Engineer: The target is a B3 domain-containing protein from Forsythieae, possibly just one domain of it: MDTDQGKNIVLLGDKPLAAEFHRQSFFKVLLCDANFEQVRIPSGFLLHAQVTEEPFGVRTLTGPSGHKWKVKLSIEGKNIYIKDGWQRFYRENSLKDYDFLVFRQCGNFNFDVQIFDKRGVEKTNR

The starting binder is a nanobody, numbered sequentially rather than by an antibody scheme: QVQLQESGGGLVQPGGSLRLSCSASGSVFGIVMMGWYRQALGKQRELVANIEIDGDTNYIDSVKGRFTISRDNAKNMVYLQMNSLKPEDTAVYFCNAVQLFLFPRPHLDIYWGQGTQVTVSS

Folding the sequences together gives this model.
């Protein structure tokens, strides 16, 4: 059981570790053929996210260097995807197969994004 | 260590169906994604379909509507139902699993099965 309450990383993929703090997080392991067009926000994250707005409108992904990418969410049934603008984020951060990303909520559907290669080495664009 | 064992390959006529199975054994805790890749003669291995621990699935365009991936988490099994098979689907199909570890720092181990031949006769 994880006792570090300041880290909301999904550890085992079953359910996100819940925290009573205002930042919720999820991760994604990337494959270009699967995730270049869009990325689904996990339903487990949505159950615990503290949101006060509908998922419409322009949202921000903030990368490791502090650069911001504008994206829009797409709603398909019960699923919410990061879609418009995601391809640009993917390309400009030089994402590769088996990179994994940690998305940390920054209010509603805005995220800080950390990027790691498969060995756990953080990738930064300078 | 994770060991992956595929089964279900074989020879089938165009338009036919096969169901591939893959069992994961060994230290299976922390597997966050499983999937199927294929490698046709003279080509590079390519993704066919994957399934994430939360049930999200992804497919390459050439198999959408024909192939279905599913997972039985209790048995550590993943399945690929392949319908409406075409000669272009002829390949060795490999099971793949991705395991996430958090210590000493977050990292991935990636595992491959030995492959199972699928042949769609002309």
């Amino acid at each position: 059981m994880d006792t570090d309450q300041g880290k909301n990383i999904v550890l085992l993929g079953d359910k996100p570790l819940a925290a009573e703090f205002h930042r919720q997080s999820f991760f994604k392991v990337l494959l270009c053929d699967a995730n270049f067009e869009q990325v689904r926000i996990p339903s487990g994250f949505l159950l615990h996210a503290q949101v006060t707005e509908e998922p419409f409108g322009v949202r921000t992904l903030t990368g490791p260097s502090g650069h911001k990418w504008k994206v829009k969410l797409s709603i398909e049934g019960k699923n919410i995807y990061i879609k418009d603008g995601w391809q640009r984020f993917y390309r400009e951060n030089s994402l590769k197969d088996y990179d994994f990303l940690v998305f940390r909520q920054c209010g509603n559907f805005n995220f800080d994004v950390q990027i790691f290669d498969k060995r756990g080495v953080e990738k930064t664009n300078r | 260590q994770v060991q992956l064992q595929e089964s279900g390959g074989g020879l089938v006529q165009p338009g036919g169906s096969l169901r591939l199975s893959c069992s994961a054994s060994g230290s299976v805790f922390g597997i966050v994604m499983m999937g199927w890749y294929r490698q046709a003669l003279g080509k590079q291995r390519e993704l066919v379909a994957n399934i994430e621990i939360d049930g999200d699935t992804n497919y390459i365009d050439s198999v959408k509507g024909r192939f279905t991936i599913s997972r039985d988490n209790a048995k550590n099994m993943v399945y690929l139902q392949m319908n409406s098979l075409k000669p272009e689907d002829t390949a060795v199909y490999f099971c793949n699993a991705v395991q996430l570890f958090l210590f000493p720092r977050p990292h991935l181990d990636i595992y491959w099965g030995q492959g199972t031949q699928v042949t769609v006769s002309s």

Where does it sit?

Analyst: Its CDR1 and CDR3 cover a largely hydrophobic patch made of the target's Phe27, Val29, Leu31, Tyr98 and Phe100, with CDR3 reaching the loop at Lys118 and Arg119. The acidic Glu52, Asp54 and Asp56 of CDR2 face the target's Lys28 and Arg40. All structures here are generated by a model, and all binding effects are predicted from them rather than measured.

Engineer: Is N50S+P106D+L108R an improvement over the starting design?

Analyst: No, it's a large predicted step backward, with no reliable placement on the target. Originally, binder Pro106 rests on target Phe100, while Leu108 nestles against target Val29, Tyr98 and Lys118. Putting charges into these greasy spots is probably costly, though N50S, near target Leu31, could contribute.

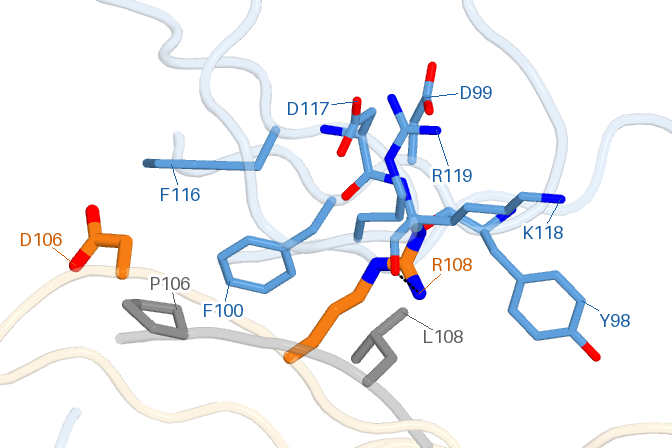
L108R and P106D near target Tyr98, Phe100 and Lys118, with old side chains gray, new ones orange and target residues blue. Each close-up shows one of several predicted models, with close polar atoms joined by dashes; the discussion ignores those that don't recur across predictions.

Engineer: Hypothetically, would L108D+I110F make binding worse or better?

Analyst: Much worse in the prediction, and the pose is uncertain. Binder Leu108 and Ile110 both lean on target Tyr98. Aspartate would be expensive to bury there and phenylalanine may crowd it, but their effects can't be separated.

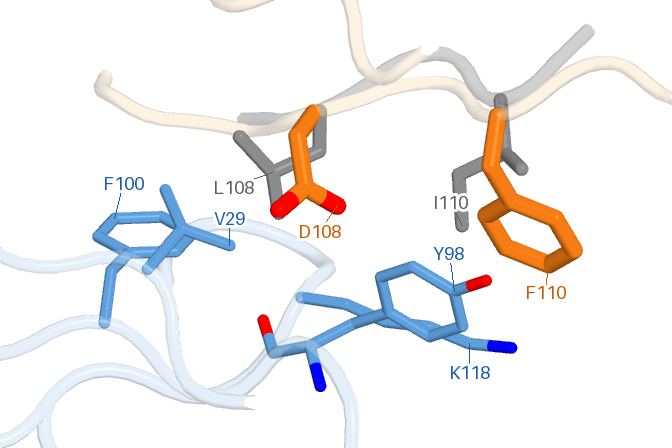
L108D and I110F beside target Val29, Tyr98, Phe100 and Lys118.

Engineer: Is binding preserved, improved or reduced following I53T+L100D+P106M?

Analyst: Predicted binding is sharply reduced, with no dependable pose. Binder Ile53 has no stable contact to lose, whereas Leu100 covers target Phe27 and Pro106 meets target Phe100. A carboxylate against Phe27 is a plausible culprit, though unproven.

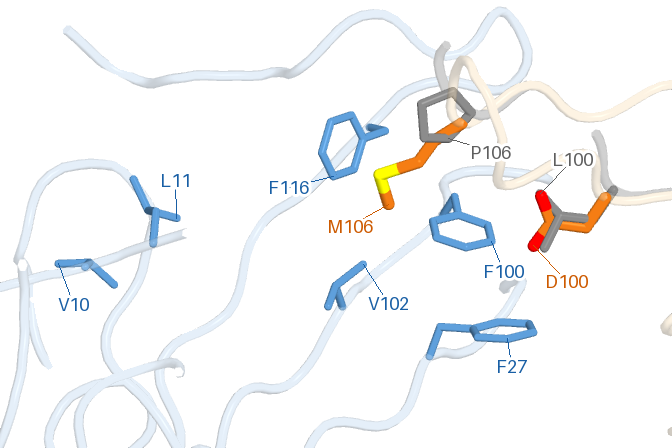
P106M and L100D with target Leu11, Phe27 and Phe100.

Engineer: After N58L+L102A+P106W, does the nanobody bind more or less avidly?

Analyst: Apparently neither; modelled binding looks unchanged. Binder Leu58 meets target Ala34 as asparagine does, and position 102 stays uninvolved. Trp106 keeps target Phe100, adding Phe116 and a backbone hydrogen bond with Gly120, while binder Asn50 settles against target Leu31. These additions bring no net benefit, so the starting design remains the current lead.

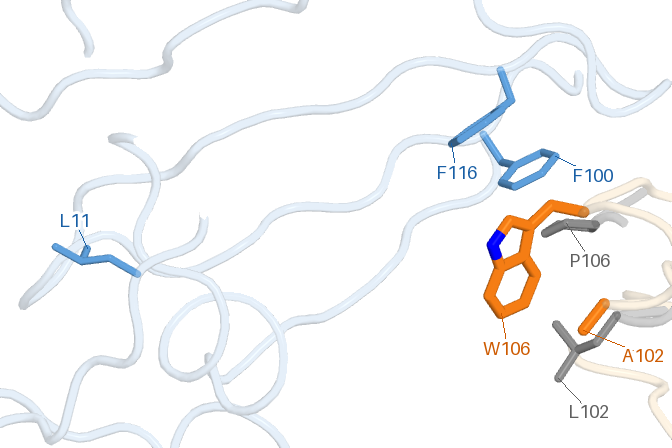
P106W and L102A with target Leu11, Phe100 and Phe116.

Engineer: Does L108I raise, lower or preserve binding?

Analyst: It's predicted to preserve it. Like leucine, binder Ile108 contacts target Val29, Tyr98 and Lys118 and makes a backbone hydrogen bond with Lys118. The spot seems to accept either branching pattern in a hydrocarbon of this size. Leucine stays.

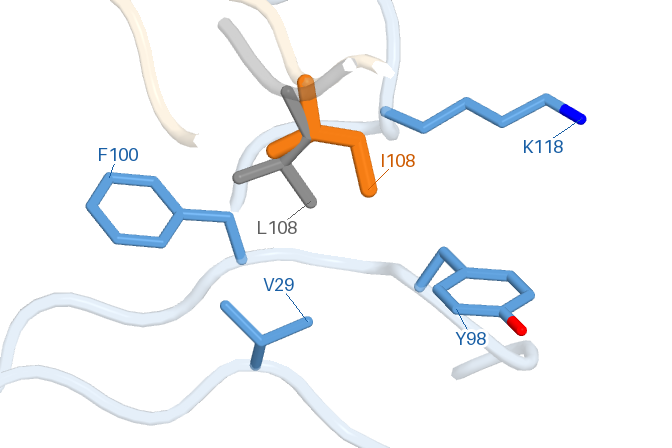
L108I among target Val29, Tyr98, Phe100 and Lys118.

Engineer: What's your best estimate for F29I+D56P+L102Y: does it strengthen, weaken or preserve binding?

Analyst: Weakens, by this estimate, and the complex can't be placed reliably. Binder Phe29 and Leu102 have no lasting contacts in the current lead, but Asp56 forms salt bridges with target Lys28 and Arg40. Proline removes that charge and constrains the CDR2 backbone, making it the likeliest cause.

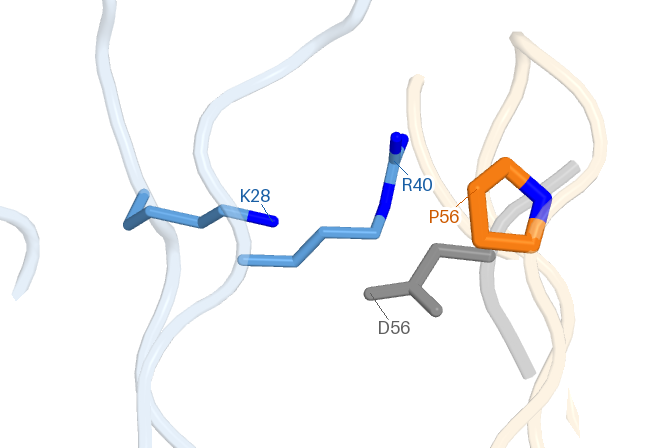
D56P beside target Lys28 and Arg40.

Engineer: Is F101Q+F103Y an improvement over the current lead?

Analyst: Yes, a predicted improvement, and it becomes the current lead. Both edits make CDR3 more polar, but neither position holds a consistent target contact before or after, so the contacts don't explain the gain.

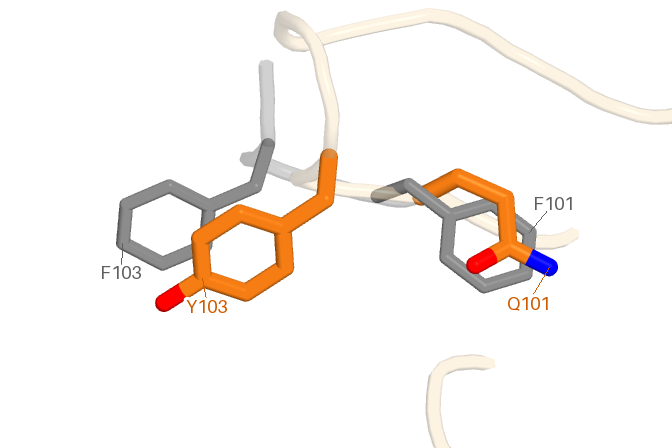
F103Y and F101Q, with no target residue close enough to be drawn.

Engineer: Would I110W make binding worse or better?

Analyst: Far worse, by prediction, leaving no trustworthy pose. Binder Ile110 lies against target Tyr98. Tryptophan is hydrophobic too, so the trouble is probably size and shape, which would also fit the earlier design carrying phenylalanine here.

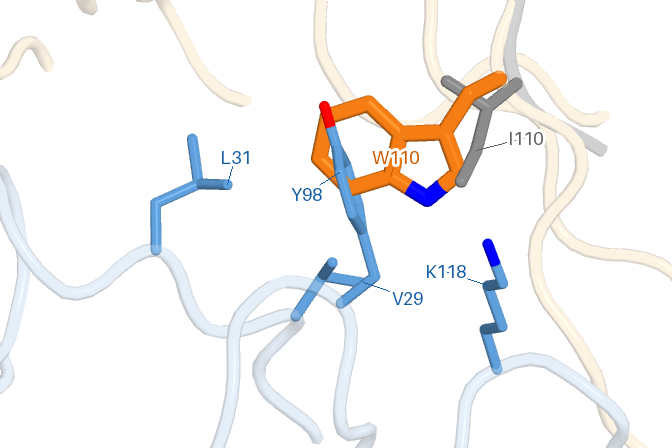
I110W laid onto the earlier design's pose, near target Val29, Leu31, Tyr98 and Lys118.

Engineer: Is binding preserved, improved or reduced following D54E+L108G?

Analyst: Greatly reduced in the model, and the docking is uncertain. Binder Asp54 pairs with target Arg40, and glutamate keeps the charge with a longer reach. Glycine at 108 removes the whole side chain lying against target Val29, Tyr98 and Lys118. That looks the more damaging edit, though neither appears alone.

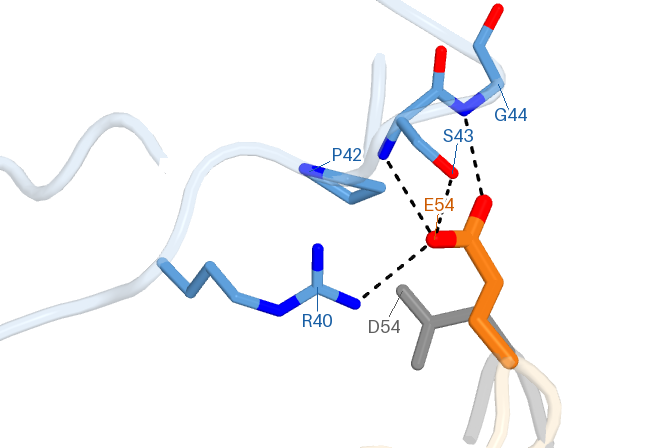
D54E near target Arg40, Pro42, Ser43 and Gly44.

Engineer: After L100Y+H107R, does it bind more or less avidly?

Analyst: Less avidly, the prediction suggests. Binder Leu100 has no persistent contact in the current lead, whereas Tyr100 reaches target Phe27 and Phe100. Binder Arg107 lies against target Arg119, as histidine does, and the pose shifts. Neighbouring positive charges, or the bulkier tyrosine displacing the loop, may outweigh the new aromatic contacts.

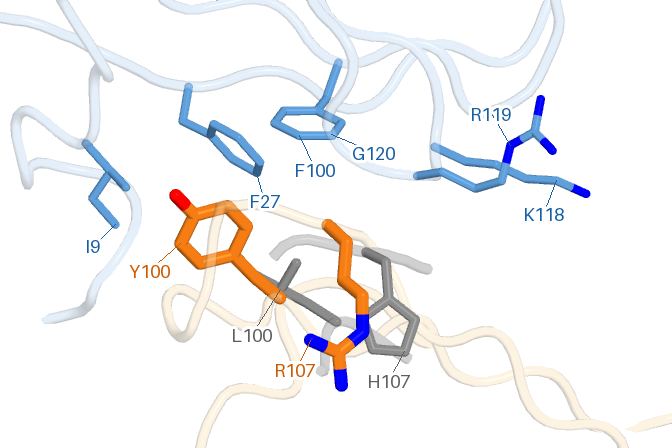
H107R and L100Y with target Phe27, Phe100 and Arg119.

Engineer: Does D56L raise, lower or preserve binding?

Analyst: It lowers predicted binding. In the current lead, binder Asp56 forms a salt bridge with target Lys28 and rests against Arg40. Leucine keeps the Arg40 contact but loses the bridge. As this edit stands alone, it suggests that the charge matters beyond simply filling the space.

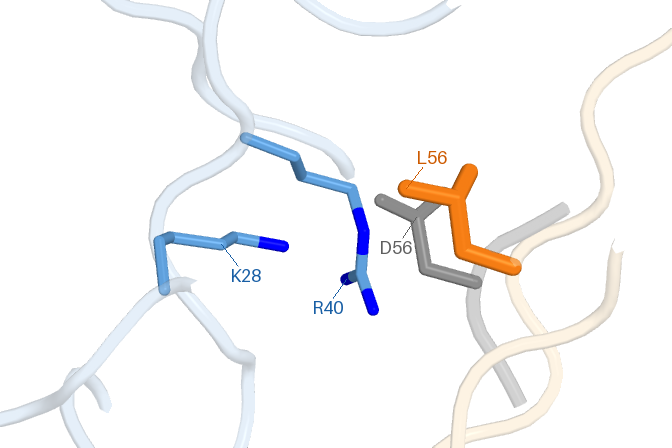
D56L beside target Lys28 and Arg40.

Engineer: What's your best estimate for N58Q?

Analyst: It strengthens binding, by this estimate, and joins the current lead. Binder Gln58 meets target Ala34 just as asparagine does, and binder Asn50 gains contact with target Leu31. The longer amide may let CDR2 sit better. However, the design with Leu58 gains that same contact without improving, so it is an incomplete explanation.

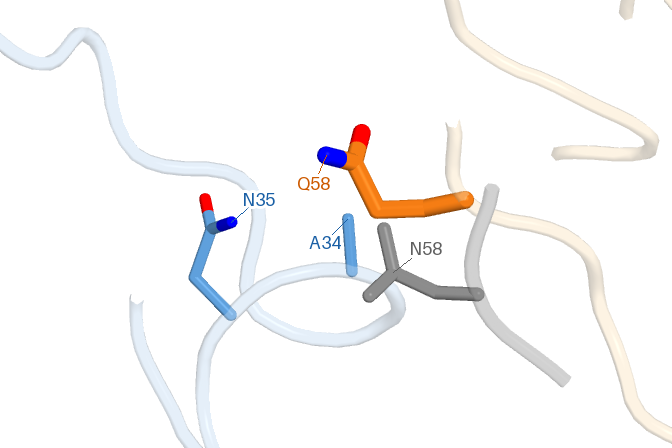
N58Q next to target Ala34 and Asn35.

Engineer: Is F29S+V32N+P106M an improvement over the current lead?

Analyst: Yes, it's predicted to be, and all three edits carry forward. Binder position 29 stays out of contact, and Asn32 only grazes target Phe27, which valine leans on. Where binder Pro106 merely skims the surface, Met106 lies against target Val10, Leu12 and Leu17 and makes a backbone hydrogen bond with Leu11. Binder Arg105 also gains target Leu11.

Engaging this hydrophobic stretch near the target's N-terminus may drive the gain, though the edits come together. The earlier setback involving P106M may therefore reflect its companion edits or background.

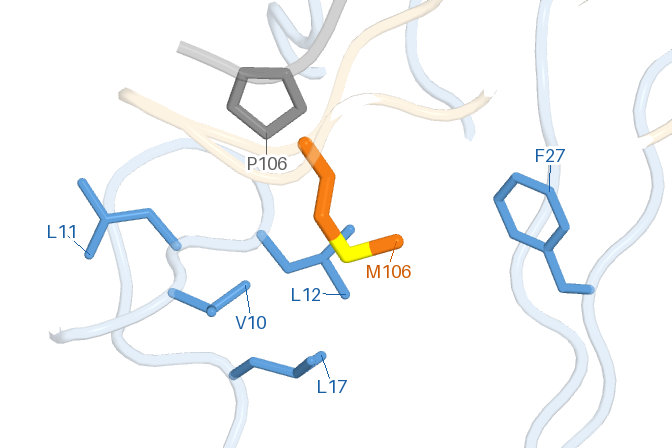
P106M with target Val10, Leu11, Leu12, Leu17 and Phe27.

Engineer: Would D56Y+R105T make binding worse or better?

Analyst: Much worse, as computed. Binder Tyr56 still touches target Arg40 and gains a hydrogen bond to Tyr81, but gives up aspartate's salt bridges with Lys28 and Arg40. Binder Arg105 lies along target Leu11, Gly13 and Gly120, hydrogen bonding to the Gly13 backbone; threonine only brushes Arg119. The backbone bond between binder Met106 and target Leu11 also goes. New contacts elsewhere, including a bridge from binder Glu52 to target Arg40, apparently can't compensate.

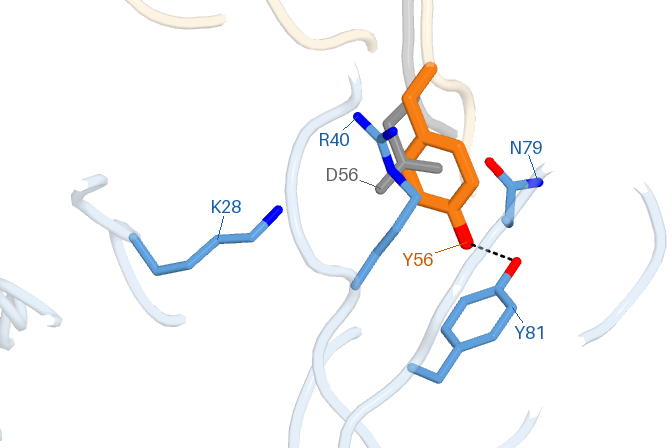
D56Y with target Lys28, Arg40, Asn79 and Tyr81.

Engineer: Is binding preserved, improved or reduced following M106P?

Analyst: Reduced, in the prediction. Restoring proline loses the contacts with target Val10, Leu12 and Leu17 and the backbone bond with Leu11. Binder Leu102 also leaves target Val10, and Arg105 leaves Gly13. This isolates a contribution from Met106. Proline lacks a backbone NH and restricts the loop's shape, which may prevent the pairing.

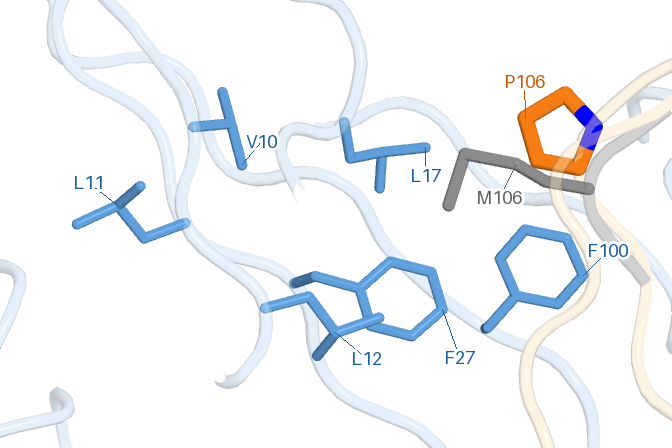
M106P with target Val10, Leu11, Leu12, Leu17 and Phe100.

Engineer: After R105Y+I110Q, does it bind more or less avidly?

Analyst: Far less avidly, the model suggests, with no credible pose. Tyrosine replaces the flexible arginine that bonds to target Gly13, and glutamine puts a polar group where isoleucine meets target Tyr98. Either could be responsible.

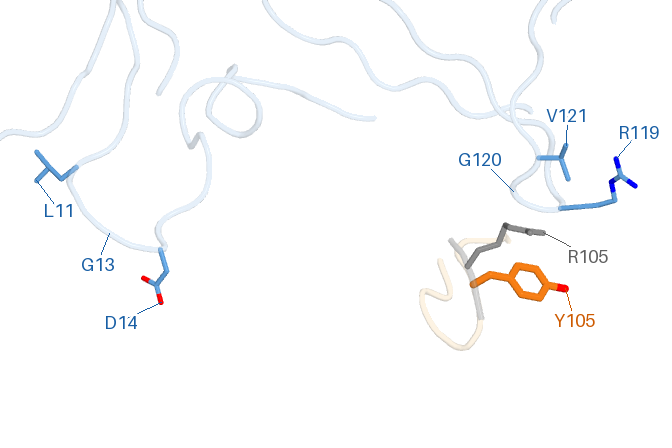
R105Y near target Leu11, Gly13, Arg119 and Gly120.

Engineer: Does M106V raise, lower or preserve binding?

Analyst: It preserves predicted binding. Binder Val106 keeps the backbone bond with target Leu11 and the contacts with Leu12 and Leu17, trading Val10 for Phe100, while binder Arg105 loses some contact with target Gly13. A smaller hydrophobic residue seems sufficient if the backbone still pairs. The current lead keeps methionine.

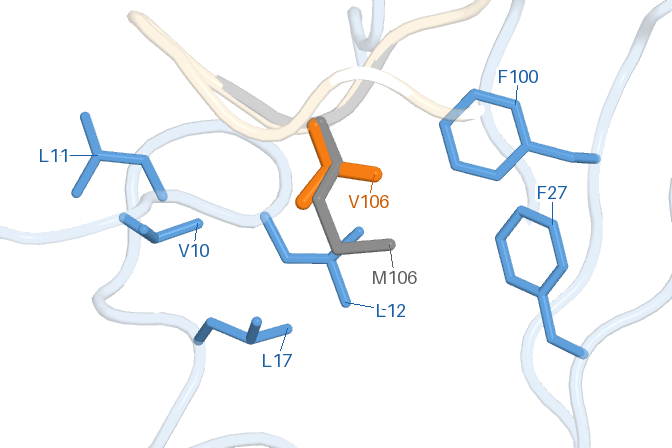
M106V with target Val10, Leu11, Leu12, Leu17 and Phe100.

Engineer: What's your best estimate for N96M+R105F+M106N?

Analyst: It weakens binding greatly, by this estimate. Binder position 96 is marginal as either residue. Binder Phe105 loses arginine's hold on target Leu11, Gly13 and Gly120, and Asn106 loses the Leu11 backbone bond and the hydrophobic contacts. Asparagine has a backbone NH, so that alone evidently doesn't secure the pairing, although the edits' shares are unresolved.

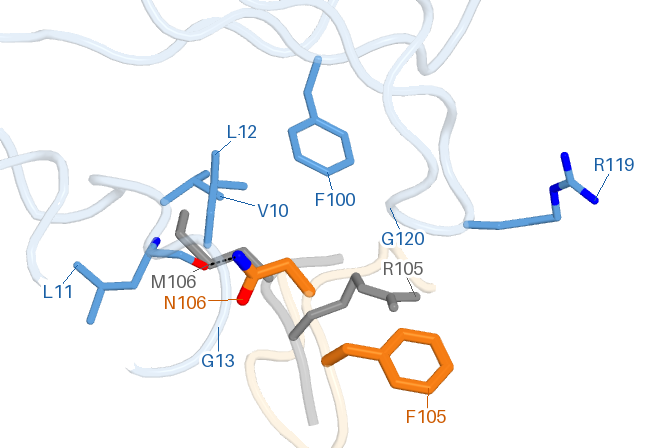
M106N and R105F with target Val10, Leu11, Leu12, Gly13 and Arg119.

Engineer: Which design comes out best overall?

Analyst: The one carrying F29S+V32N+N58Q+F101Q+F103Y+P106M: QVQLQESGGGLVQPGGSLRLSCSASGSVSGINMMGWYRQALGKQRELVANIEIDGDTQYIDSVKGRFTISRDNAKNMVYLQMNSLKPEDTAVYFCNAVQLQLYPRMHLDIYWGQGTQVTVSS

It is predicted to bind far better than the start, with a confidently modelled interface. Its Tyr103 now touches target Lys7 and Asn8 and hydrogen bonds to the Lys7 backbone, contacts absent when that edit first appears.

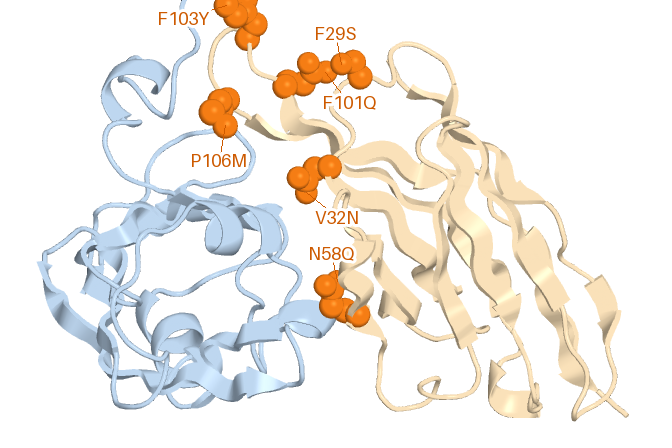
The whole final complex, target pale blue and binder pale orange, with side chains that differ from the start as orange spheres.

Engineer: So what does this target want from a binder?

Analyst: The predictions favor medium-sized aliphatic side chains against the target's Val29 and Tyr98 patch: leucine or isoleucine at binder position 108, and isoleucine at 110. They favor an acidic CDR2 facing target Lys28 and Arg40, most clearly Asp56, with glutamine at 58 beside target Ala34.

For the target's Val10 to Leu17 stretch, they favor methionine or valine at binder position 106, its backbone paired with target Leu11. Binder Arg105 also looks worth keeping, though it is only ever replaced alongside other edits.

They argue against tryptophan at 110, leucine at 56 and proline at 106. Less certainly, because the evidence comes from combined edits, they disfavor charge or glycine at 108, aspartate at 100 and polar residues at 106 or 110. Extra contacts alone are no guarantee of better predicted binding, especially when they cost a salt bridge or a backbone pairing.